A minibinder for a Streptomyces DUF4240 protein

Let's begin with the surface our binder covers. It belongs to a DUF4240 domain-containing protein from Streptomyces, and it is mostly helical, with a strip of hydrophobic side chains bordered by acidic ones. The structures we discuss are computed, and every verdict on binding is a prediction drawn from them rather than a measurement.

Here is the target: MDVDRFWQLIETARASAATVGKPLDEVMVSLLAERPSQEILAYAARFDAVHDGLYRWDVWAAAYLMGGGCSDDSFIDFRAGVIALGREWYERTAADPDSLAGHPAVVAYRDEACSTRT

And here is the starting binder, 94 residues long: MSEEEFKEKFKRIVEKLKKKLAGELSDEDLERLERLVKELIEEIDSGEVSPEKFIELLALLKDEESKRELARVYNEMMKRKRKRKRGKKFEFFQ

A model of the two together, with the target as the first chain:
């Protein structure tokens, strides 16, 4: 799948998820279920390539600092989460992983995590 | 509905889909289908269901009705798990 088409699908699903108030993974699964099997396969292959593009020590270090530790499984989820933030934030994170710490959702999460820590 | 009841419902839906698709999938694709289903059931038990693995399962199905039914099953499953998985690391990406 062409990388621009991949991000078009992600951004379409993000916009729909925001409009209907549903989680992105649910919207993406429903959207892909309407597509031909070859397109679904091509999406999966591109997702893996984009996901592997964040398999780097500097990205892991950012995940470690943001999460207070990072296992192999957590790093898989972290990289998928960066993709879910959309193309702009994916590209910013790939260029400078530490920039993700300034994302509003990350800031809000860290504030909430501090208040619930025992 | 308990997690065990949900797994049985998932298995039943997959068996219906396998029967419906038996003449349309190659033996290799049927074997891959069974392997993905087994792995997803194990992930349901562990609480770590991967949307990416589920999307691979969708890619094996050529029938539009089957893909839509499986997508509905995924969505029901994840609504239940979200109610149980509060406080998961990196939750802010949801």
């Amino acid at each position: 799948m062409d990388v621009d088409r991949f991000w078009q699908l992600i951004e379409t699903a993000r916009a729909s998820a925001a409009t209907v108030g549903k989680p992105l993974d649910e919207v993406m699964v429903s959207l892909l279920a309407e597509r031909p099997s070859q397109e679904i396969l091509a999406y999966a292959a591109r997702f893996d390539a984009v996901h592997d593009g964040l398999y780097r020590w500097d990205v892991w270090a950012a995940a470690y600092l943001m999460g207070g530790g990072c296992s192999d499984d957590s790093f898989i989820d972290f990289r998928a989460g960066v993709i879910a933030l959309g193309r702009e934030w994916y590209e910013r994170t790939a260029a400078d992983p530490d920039s993700l710490a300034g994302h509003p959702a990350v800031v809000a999460y860290r504030d909430e995590a501090c208040s619930t820590r025992t | 509905m308990s997690e065990e009841e949900f797994k049985e419902k998932f298995k039943r839906i997959v068996e219906k889909l396998k029967k419906k698709l038996a003449g349309e999938l190659s033996d290799e694709d049927l074997e891959r289908l069974e392997r993905l289903v087994k792995e997803l059931i194990e992930e349901i038990d562990s609480g770590e269901v991967s949307p990416e693995k589920f999307i691979e399962l969708l890619a094996l199905l050529k029938d539009e009705e089957s893909k839509r039914e499986l997508a509905r099953v995924y969505n029901e499953m994840m609504k239940r798990k979200r109610k149980r998985k509060r406080g998961k690391k990196f939750e802010f990406f949801q």

The binder's third helix lies along target Val29, Leu32, Ile40, Leu41 and Tyr43. Its fourth helix faces the target's acidic Asp25, Glu26 and Glu34, and its tail reaches a separate patch around target Phe78. Every change is made in the binder, and each variant is compared with the reference, the best design so far.

We start with Glu52→Pro and Lys67→Arg. Glu52, in the third helix, rests against target Phe47, while Lys67, in the fourth, touches target Ala33 and hydrogen-bonds to the backbone of target Arg35. Against the reference, the pair is predicted to give a poorer binder. The variant cannot be placed reliably on the target, so its contacts are unknown. Proline may disturb the helix, but we cannot separate the two changes.

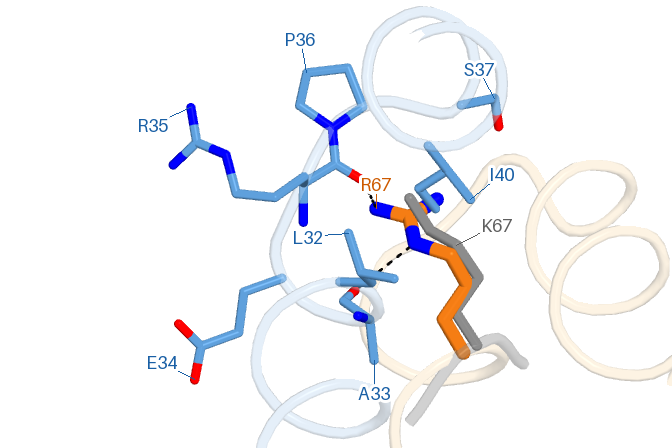
Lys67→Arg near target Ala33, Arg35 and Ile40, with the old side chain gray, the new one orange and the target's residues blue. The close-ups each come from a single predicted structure, whose polar contacts are dashed; some don't hold up in repeat predictions, and the text doesn't count them.

Next come Ala59→His and Glu91→Gln. Ala59 sits on the third helix against target Ile40 and Leu41, and Glu91, in the tail, just grazes target Tyr109. These changes make predicted binding much weaker. We have no dependable structure, but a reasonable guess is that histidine's ring needs more room than alanine's methyl group occupies.

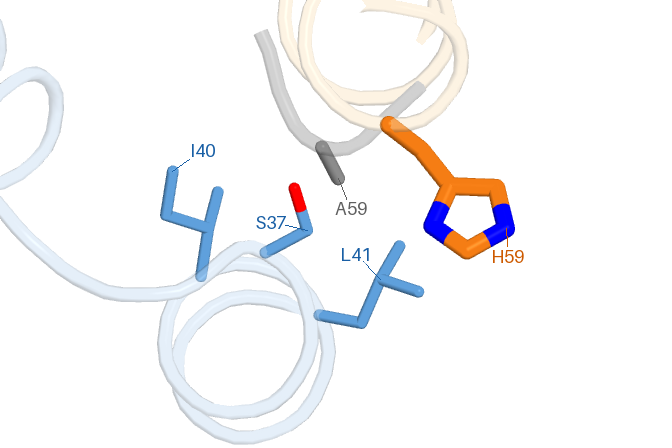
Ala59→His beside target Ser37, Ile40 and Leu41.

Now take Ile55→Ala, Arg82→Lys and Glu91→Ala. Ile55 nestles against target Leu32 and Tyr43. Arg82, on the fourth helix, touches target Pro23 and forms salt bridges with target Asp25 and Glu26, while Glu91 has only its glancing contact. With these changes in place, the binder is expected to bind far worse, and its position is uncertain. Alanine may leave a hydrophobic gap at position 55, and lysine may span the acids less well than arginine.

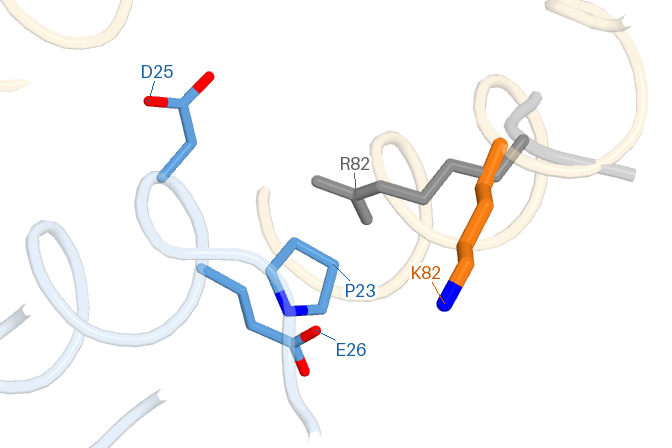
Arg82→Lys beside target Pro23, Asp25 and Glu26.

Consider Lys67→Glu with Phe90→Trp. Lys67 donates its hydrogen bond to the target backbone, and Phe90, in the tail, lies among target Ala63, Gly67, Cys70, Ser74 and Phe78. The prediction is a much poorer binder than the reference, with no trustworthy arrangement of the complex. Glutamate cannot donate that bond and brings negative charge to an acidic surface, which could explain the loss whatever tryptophan does.

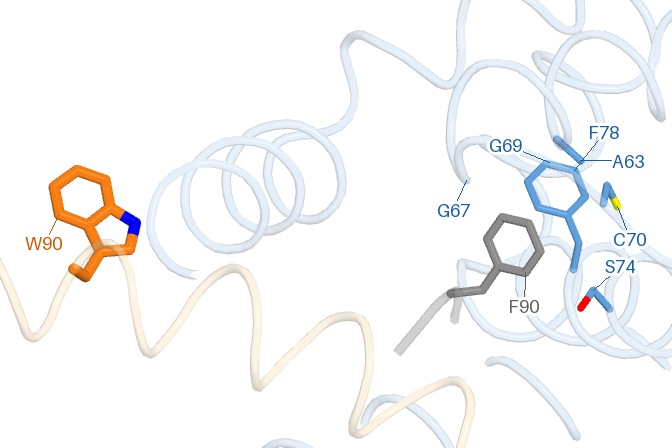
Phe90→Trp near target Ala63, Cys70 and Phe78, with the variant laid onto the earlier design's pose.

Another variant combines Glu52→Ala, Phe54→Asn and Glu64→Asp. On the third helix, Glu52 meets target Phe47 and Phe54 covers target Val29. On the fourth, Glu64 sits near the like charge of target Glu34. Together the changes make computed binding far weaker. The new contacts are unresolved, though a small, polar asparagine seems a poor substitute for an aromatic ring against valine.

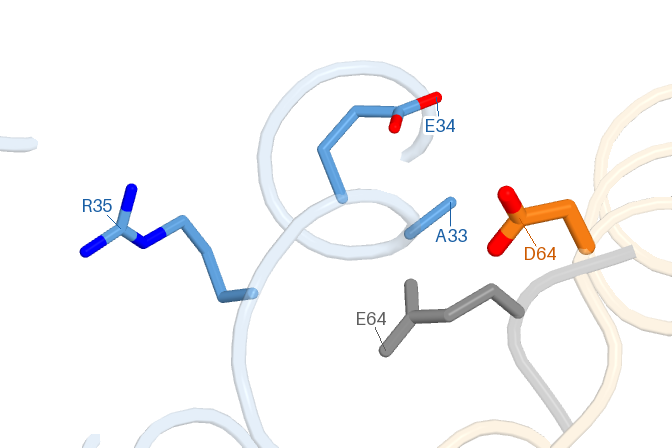
Glu64→Asp near target Ala33, Glu34 and Arg35.

What about Ile55→Trp with Asn75→Leu? Ile55 fits against target Leu32 and Tyr43, and Asn75, on the fourth helix, touches target Glu26 and hydrogen-bonds to target Ser30. With both in place, the binder is predicted to bind worse, and no clear placement emerges. Tryptophan may be too bulky for the site, and leucine's side chain has no way to make the hydrogen bond.

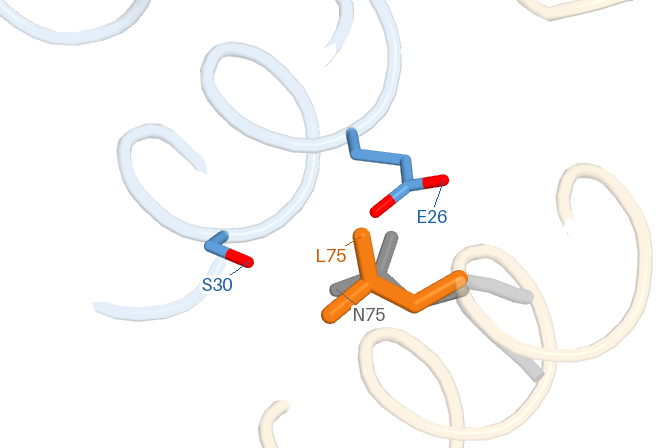
Asn75→Leu beside target Glu26 and Ser30, with the variant superimposed on the earlier pose.

We turn to Pro51→His, Ala59→Met and Phe93→Trp. In the third helix, Pro51 touches target Asp25 and Ala59 faces target Ile40 and Leu41. In the tail, Phe93 lies against target Phe78, Gly81, Val82, Leu85 and Leu100. Compared with the reference, this is predicted to be a far poorer binder. All three side chains grow, so crowding is plausible, though we lack a reliable structure to check.

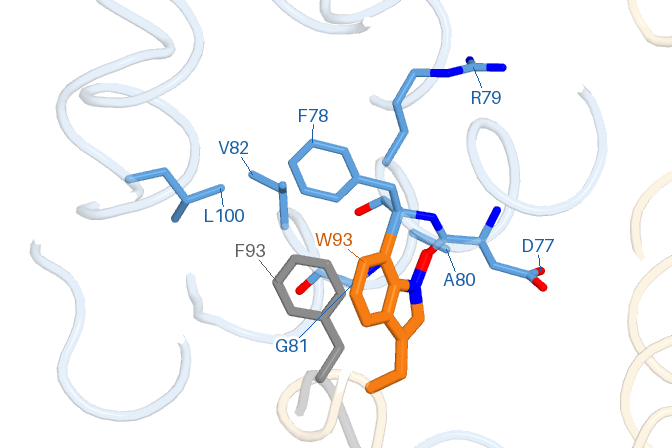
Phe93→Trp among target Phe78, Gly81, Val82 and Leu100.

Now we have Leu58→Gln and Phe90→Tyr. Leu58 makes a hydrophobic contact from the third helix to target Ile40, and Phe90 occupies the patch by target Ala63 and Phe78. The pair makes modelled binding much weaker and leaves the geometry in doubt. Both changes put polar groups into largely nonpolar contacts, where shedding water may cost more than it returns.

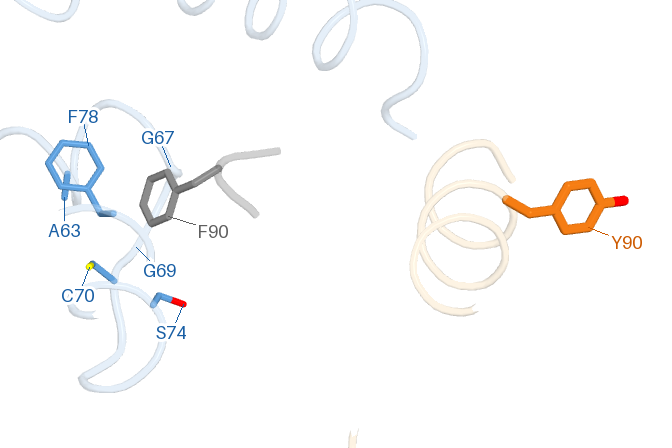
Phe90→Tyr near target Ala63, Ser74 and Phe78, with the variant overlaid on the earlier pose.

Next are Tyr74→Gly, Phe90→Ile and Phe92→Tyr. Tyr74, on the fourth helix, leans on target Asp25 and Val29 and hydrogen-bonds to that aspartate. In the tail, Phe90 meets target Phe78, and Phe92 meets target Met66, Val106 and Tyr109. So altered, the binder is expected to bind far worse. Its contacts cannot be assigned, but glycine removes everything the tyrosine side chain offers and may also loosen the helix.

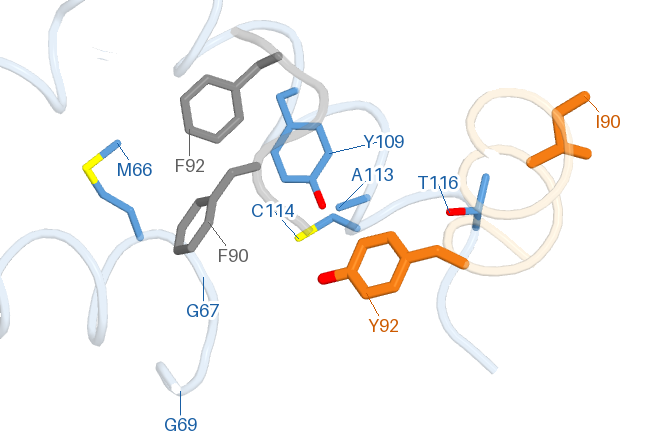
Phe90→Ile and Phe92→Tyr near target Met66, Gly67 and Tyr109, with the variant set onto the earlier pose.

Take Arg68→Gly, Tyr74→Ala and Phe90→Leu. Arg68 forms a salt bridge with target Glu34, Tyr74 engages target Asp25 and Val29, and Phe90 sits in its patch by target Phe78. Against the reference, we get a much poorer predicted binder, without a settled position. Stripping two interacting side chains from the fourth helix is a likely cause, although neither is tested alone.

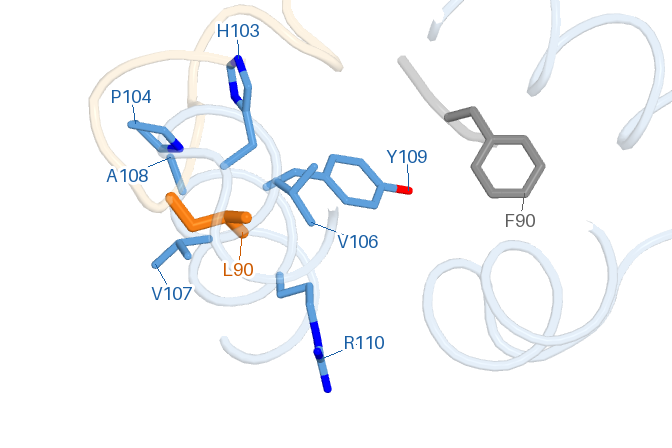
Phe90→Leu near target Val106, Val107 and Tyr109, with the variant laid onto the earlier pose.

Arg68→Tyr and Lys79→Glu both alter the fourth helix, where Arg68 pairs with target Glu34 and Lys79 lies against target Glu26. They make predicted binding far weaker. With no firm structure, we can only reason from charge: two positive side chains disappear and a negative one arrives, all facing an acidic surface.

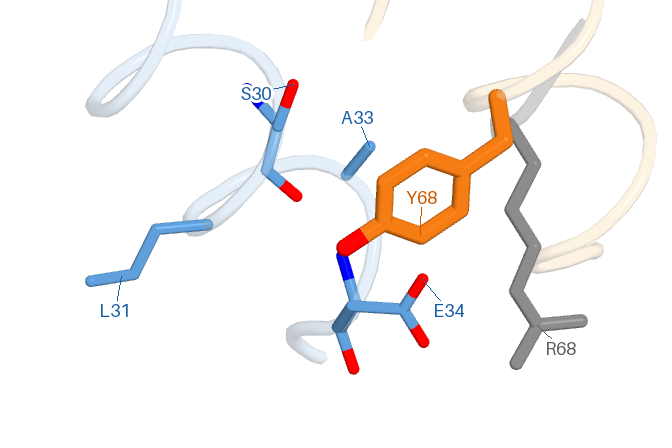
Arg68→Tyr near target Ser30, Ala33 and Glu34, with the variant superimposed on the earlier pose.

Then come Lys67→Met and Lys89→Leu. Both lysines hydrogen-bond to the target's backbone, Lys67 at Arg35 and the tail's Lys89 at Gly69, and Lys89 also touches target Gly67. With these replacements, the binder is computed to bind much worse, and we cannot say where it sits. The loss of hydrogen-bond donors and positive charge may be responsible.

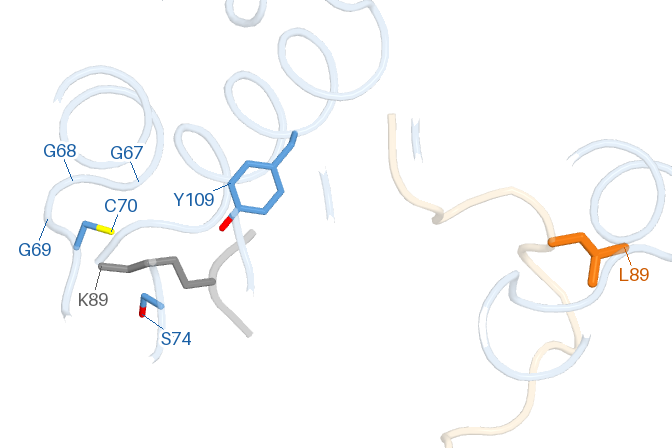
Lys89→Leu near target Gly67, Gly69 and Tyr109, with the variant overlaid on the earlier pose.

Consider Ala59→Phe with Phe90→Leu. Ala59 is tucked against target Ile40 and Leu41, and Phe90 against the patch that includes target Phe78. The pair is predicted to leave a far poorer binder than the reference, which is still the starting design. The complex is again ill defined. Histidine, methionine and phenylalanine at position 59 all accompany large losses, which suggests that space there is tight.

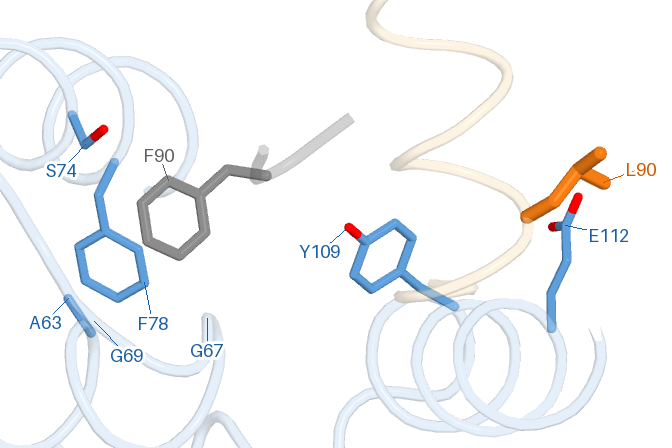
Phe90→Leu near target Ala63, Phe78 and Tyr109, with the variant set onto the earlier pose.

Now take Ala59→Gly and Lys62→Gln. Ala59 contacts target Ile40 and Leu41, while Lys62, in the loop between the third and fourth helices, only brushes target Ser37. These changes make predicted binding much stronger, and both enter the reference.

Gly59 only skims target Ser37, Ile40 and Leu41, and Gln62 still brushes that serine. Elsewhere, binder Ile55 gains target Val29 and binder Leu60 gains target Leu41, while binder Ala71 loses its contact with the valine. Removing the methyl group may let the third helix settle more snugly, which fits the results with larger residues. The change at position 62 could also contribute.

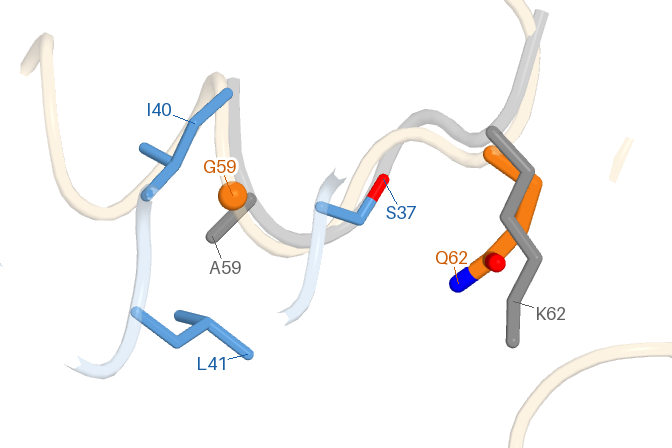
Ala59→Gly and Lys62→Gln beside target Ser37, Ile40 and Leu41.

On this reference come Lys67→Arg, Met78→Lys and Phe93→Leu. Lys67 touches target Ala33 and bonds to the backbone of target Arg35. Met78, on the fourth helix, scarcely reaches target Asp25 and Glu26, and Phe93 occupies the hydrophobic patch around target Phe78 and Leu85. With these in place, the binder is predicted to bind better, and all three are carried forward.

Arg67 hydrogen-bonds to the backbones of both target Ala33 and Arg35. Lys78 forms a salt bridge with target Asp25 and lies against target Glu26. Leu93 keeps target Phe78, Gly81 and Leu85 but gives up Val82 and Leu100. Binder Lys89 gains a hydrogen bond to target Gly67, and binder Leu61 loses its backbone bond to target Ser37. The fourth helix's added polar contacts plausibly explain the gain. Since arginine is accepted here, proline looks the likelier culprit in our first variant.

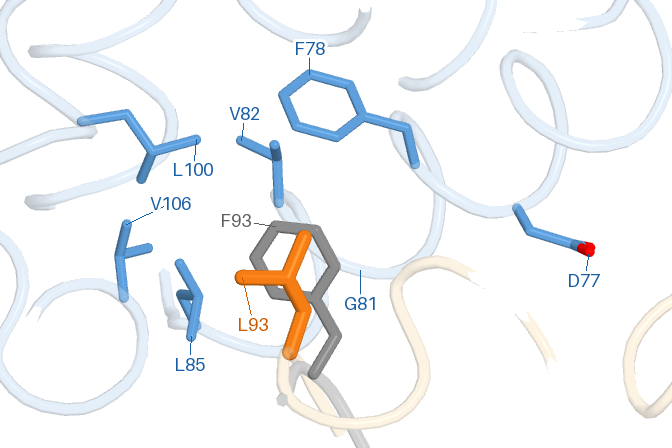
Phe93→Leu among target Phe78, Gly81, Leu85 and Leu100.

Phe90→Lys and Gln94→Asn both fall in the tail. Phe90 still meets target Ala63, Gly67, Cys70, Ser74 and Phe78, while Gln94 grazes target Ala80 and Gly81. Against the reference, predicted binding is about the same, and neither change is kept. Neither new residue holds a steady contact, and binder Lys89 lets go of target Gly67 and Gly69. That so much can go at no clear cost suggests this stretch of tail contributes little here.

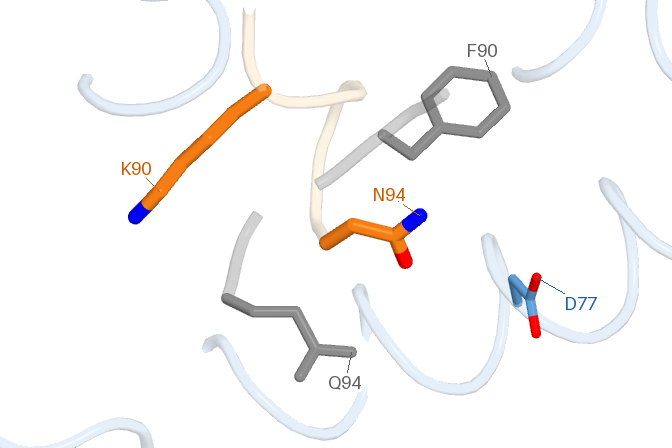
Phe90→Lys and Gln94→Asn with target Asp77, the old binder laid onto the new pose.

Next we have Glu52→Tyr, Asn75→Ala and Leu93→Phe. Glu52 rests on target Phe47, Asn75 touches target Glu26 and bonds to target Ser30, and Leu93 meets target Phe78, Gly81 and Leu85. The changes make computed binding weaker, so the reference stands.

Tyr52 adds target Ala80 and Phe93 regains target Leu100. Ala75 still touches target Glu26 but loses the hydrogen bond, while binder Leu60 and Lys78 slip away from target Leu41 and Glu26, respectively. Those losses may outweigh the added contacts. Both variants that replace Asn75 fare worse, which points to its hydrogen bond without isolating it.

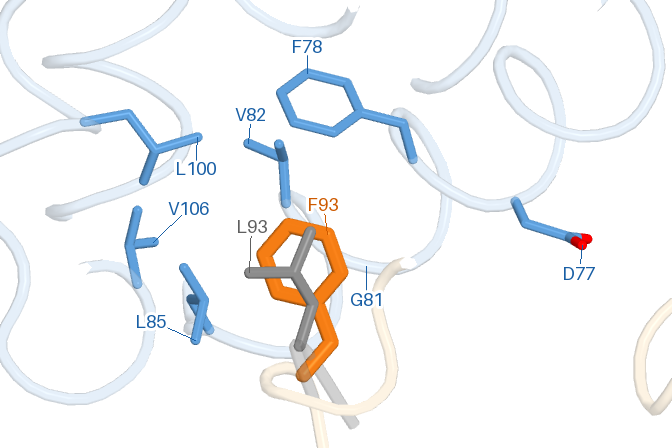
Leu93→Phe among target Phe78, Gly81, Leu85 and Leu100.

Now consider Leu61→Ile with Phe90→Lys. Leu61, in the loop between the helices, lightly touches target Ser37, and Phe90 retains its patch around target Ala63 and Phe78. With this pair in place, the binder is expected to bind better, and it becomes the reference.

Ile61 makes the same faint contact, and Lys90 has no steady partner. Binder Lys89 releases target Gly67, and the like-charge encounter between binder Glu64 and target Glu34 disappears. Because Phe90→Lys also appears in a neutral pair, we might suspect that isoleucine adjusts the loop and eases that repulsion. The new residues' own contacts do not explain the gain.

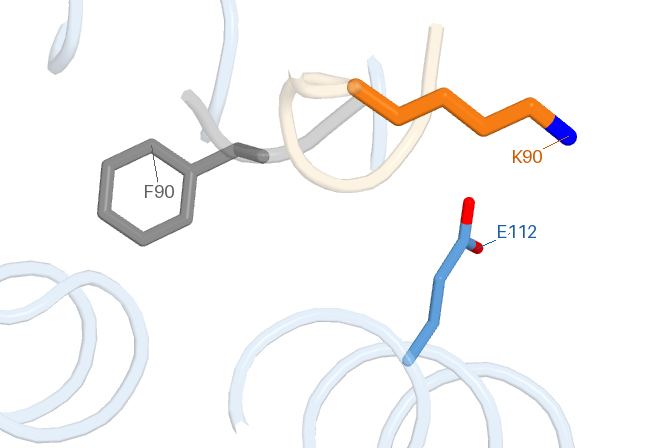
Phe90→Lys with target Glu112, the old binder superimposed on the new pose.

Lys89→Trp and Phe92→Tyr replace tail residues that have no steady target contact in this reference. They make essentially no difference to predicted binding and are not kept. Trp89 lies against target Phe78 and Tyr109, while Tyr92 touches target Tyr109 and Glu112 and hydrogen-bonds to the latter. Perhaps the cost of ordering a flexible tail cancels what these contacts provide.

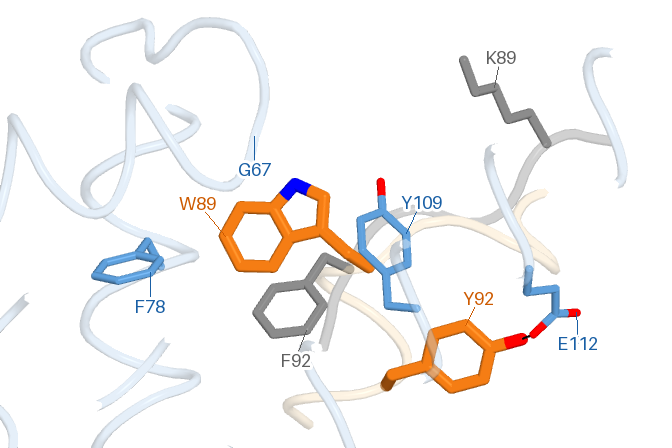
Lys89→Trp and Phe92→Tyr near target Phe78, Tyr109 and Glu112, with the old binder overlaid on the new pose.

The best design overall therefore carries Ala59→Gly, Leu61→Ile, Lys62→Gln, Lys67→Arg, Met78→Lys, Phe90→Lys and Phe93→Leu. It is predicted to bind far better than the start, and its interface is modelled with confidence.

Here is its sequence: MSEEEFKEKFKRIVEKLKKKLAGELSDEDLERLERLVKELIEEIDSGEVSPEKFIELLGLIQDEESRRELARVYNEMKKRKRKRKRGKKKEFLQ

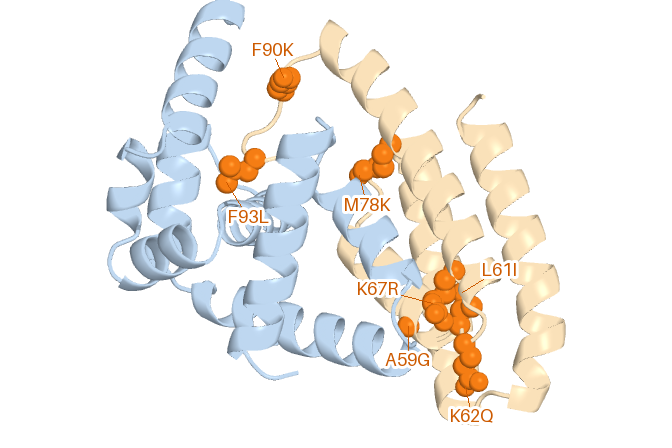
The whole final complex, with the target pale blue, the binder pale orange and the side chains that differ from the start as orange spheres.

So what does this target want? The predictions favor an interface carried by two helices, although every lesson here comes from changes made in groups. On the binder's third helix, they favor hydrophobic side chains: Phe54 on target Val29, Ile55 on target Val29, Leu32 and Tyr43, Leu58 on target Ala33 and Ile40, and Leu60 on target Leu41. Binder Pro51 and Glu52 flank these, and position 59 does best as glycine, accompanied by Ile61 and Gln62 in the loop.

On the fourth helix, they favor positive charge and hydrogen-bond donors. Binder Arg68, Lys78 and Arg82 pair with target Glu34, Asp25 and Glu26, respectively. Arg67 bonds to the target backbone, Tyr74 to target Asp25 and Asn75 to target Ser30, while the binder's small Ala71 sits against target Val29.

The predictions argue against bulk at binder position 59, a much smaller or larger residue at 55, polar residues at 54 and 58, new acids facing the target's acids, and the loss of those hydrogen bonds. They give little reason to add large aromatic residues to the tail, which makes no steady contact with the target in the best design.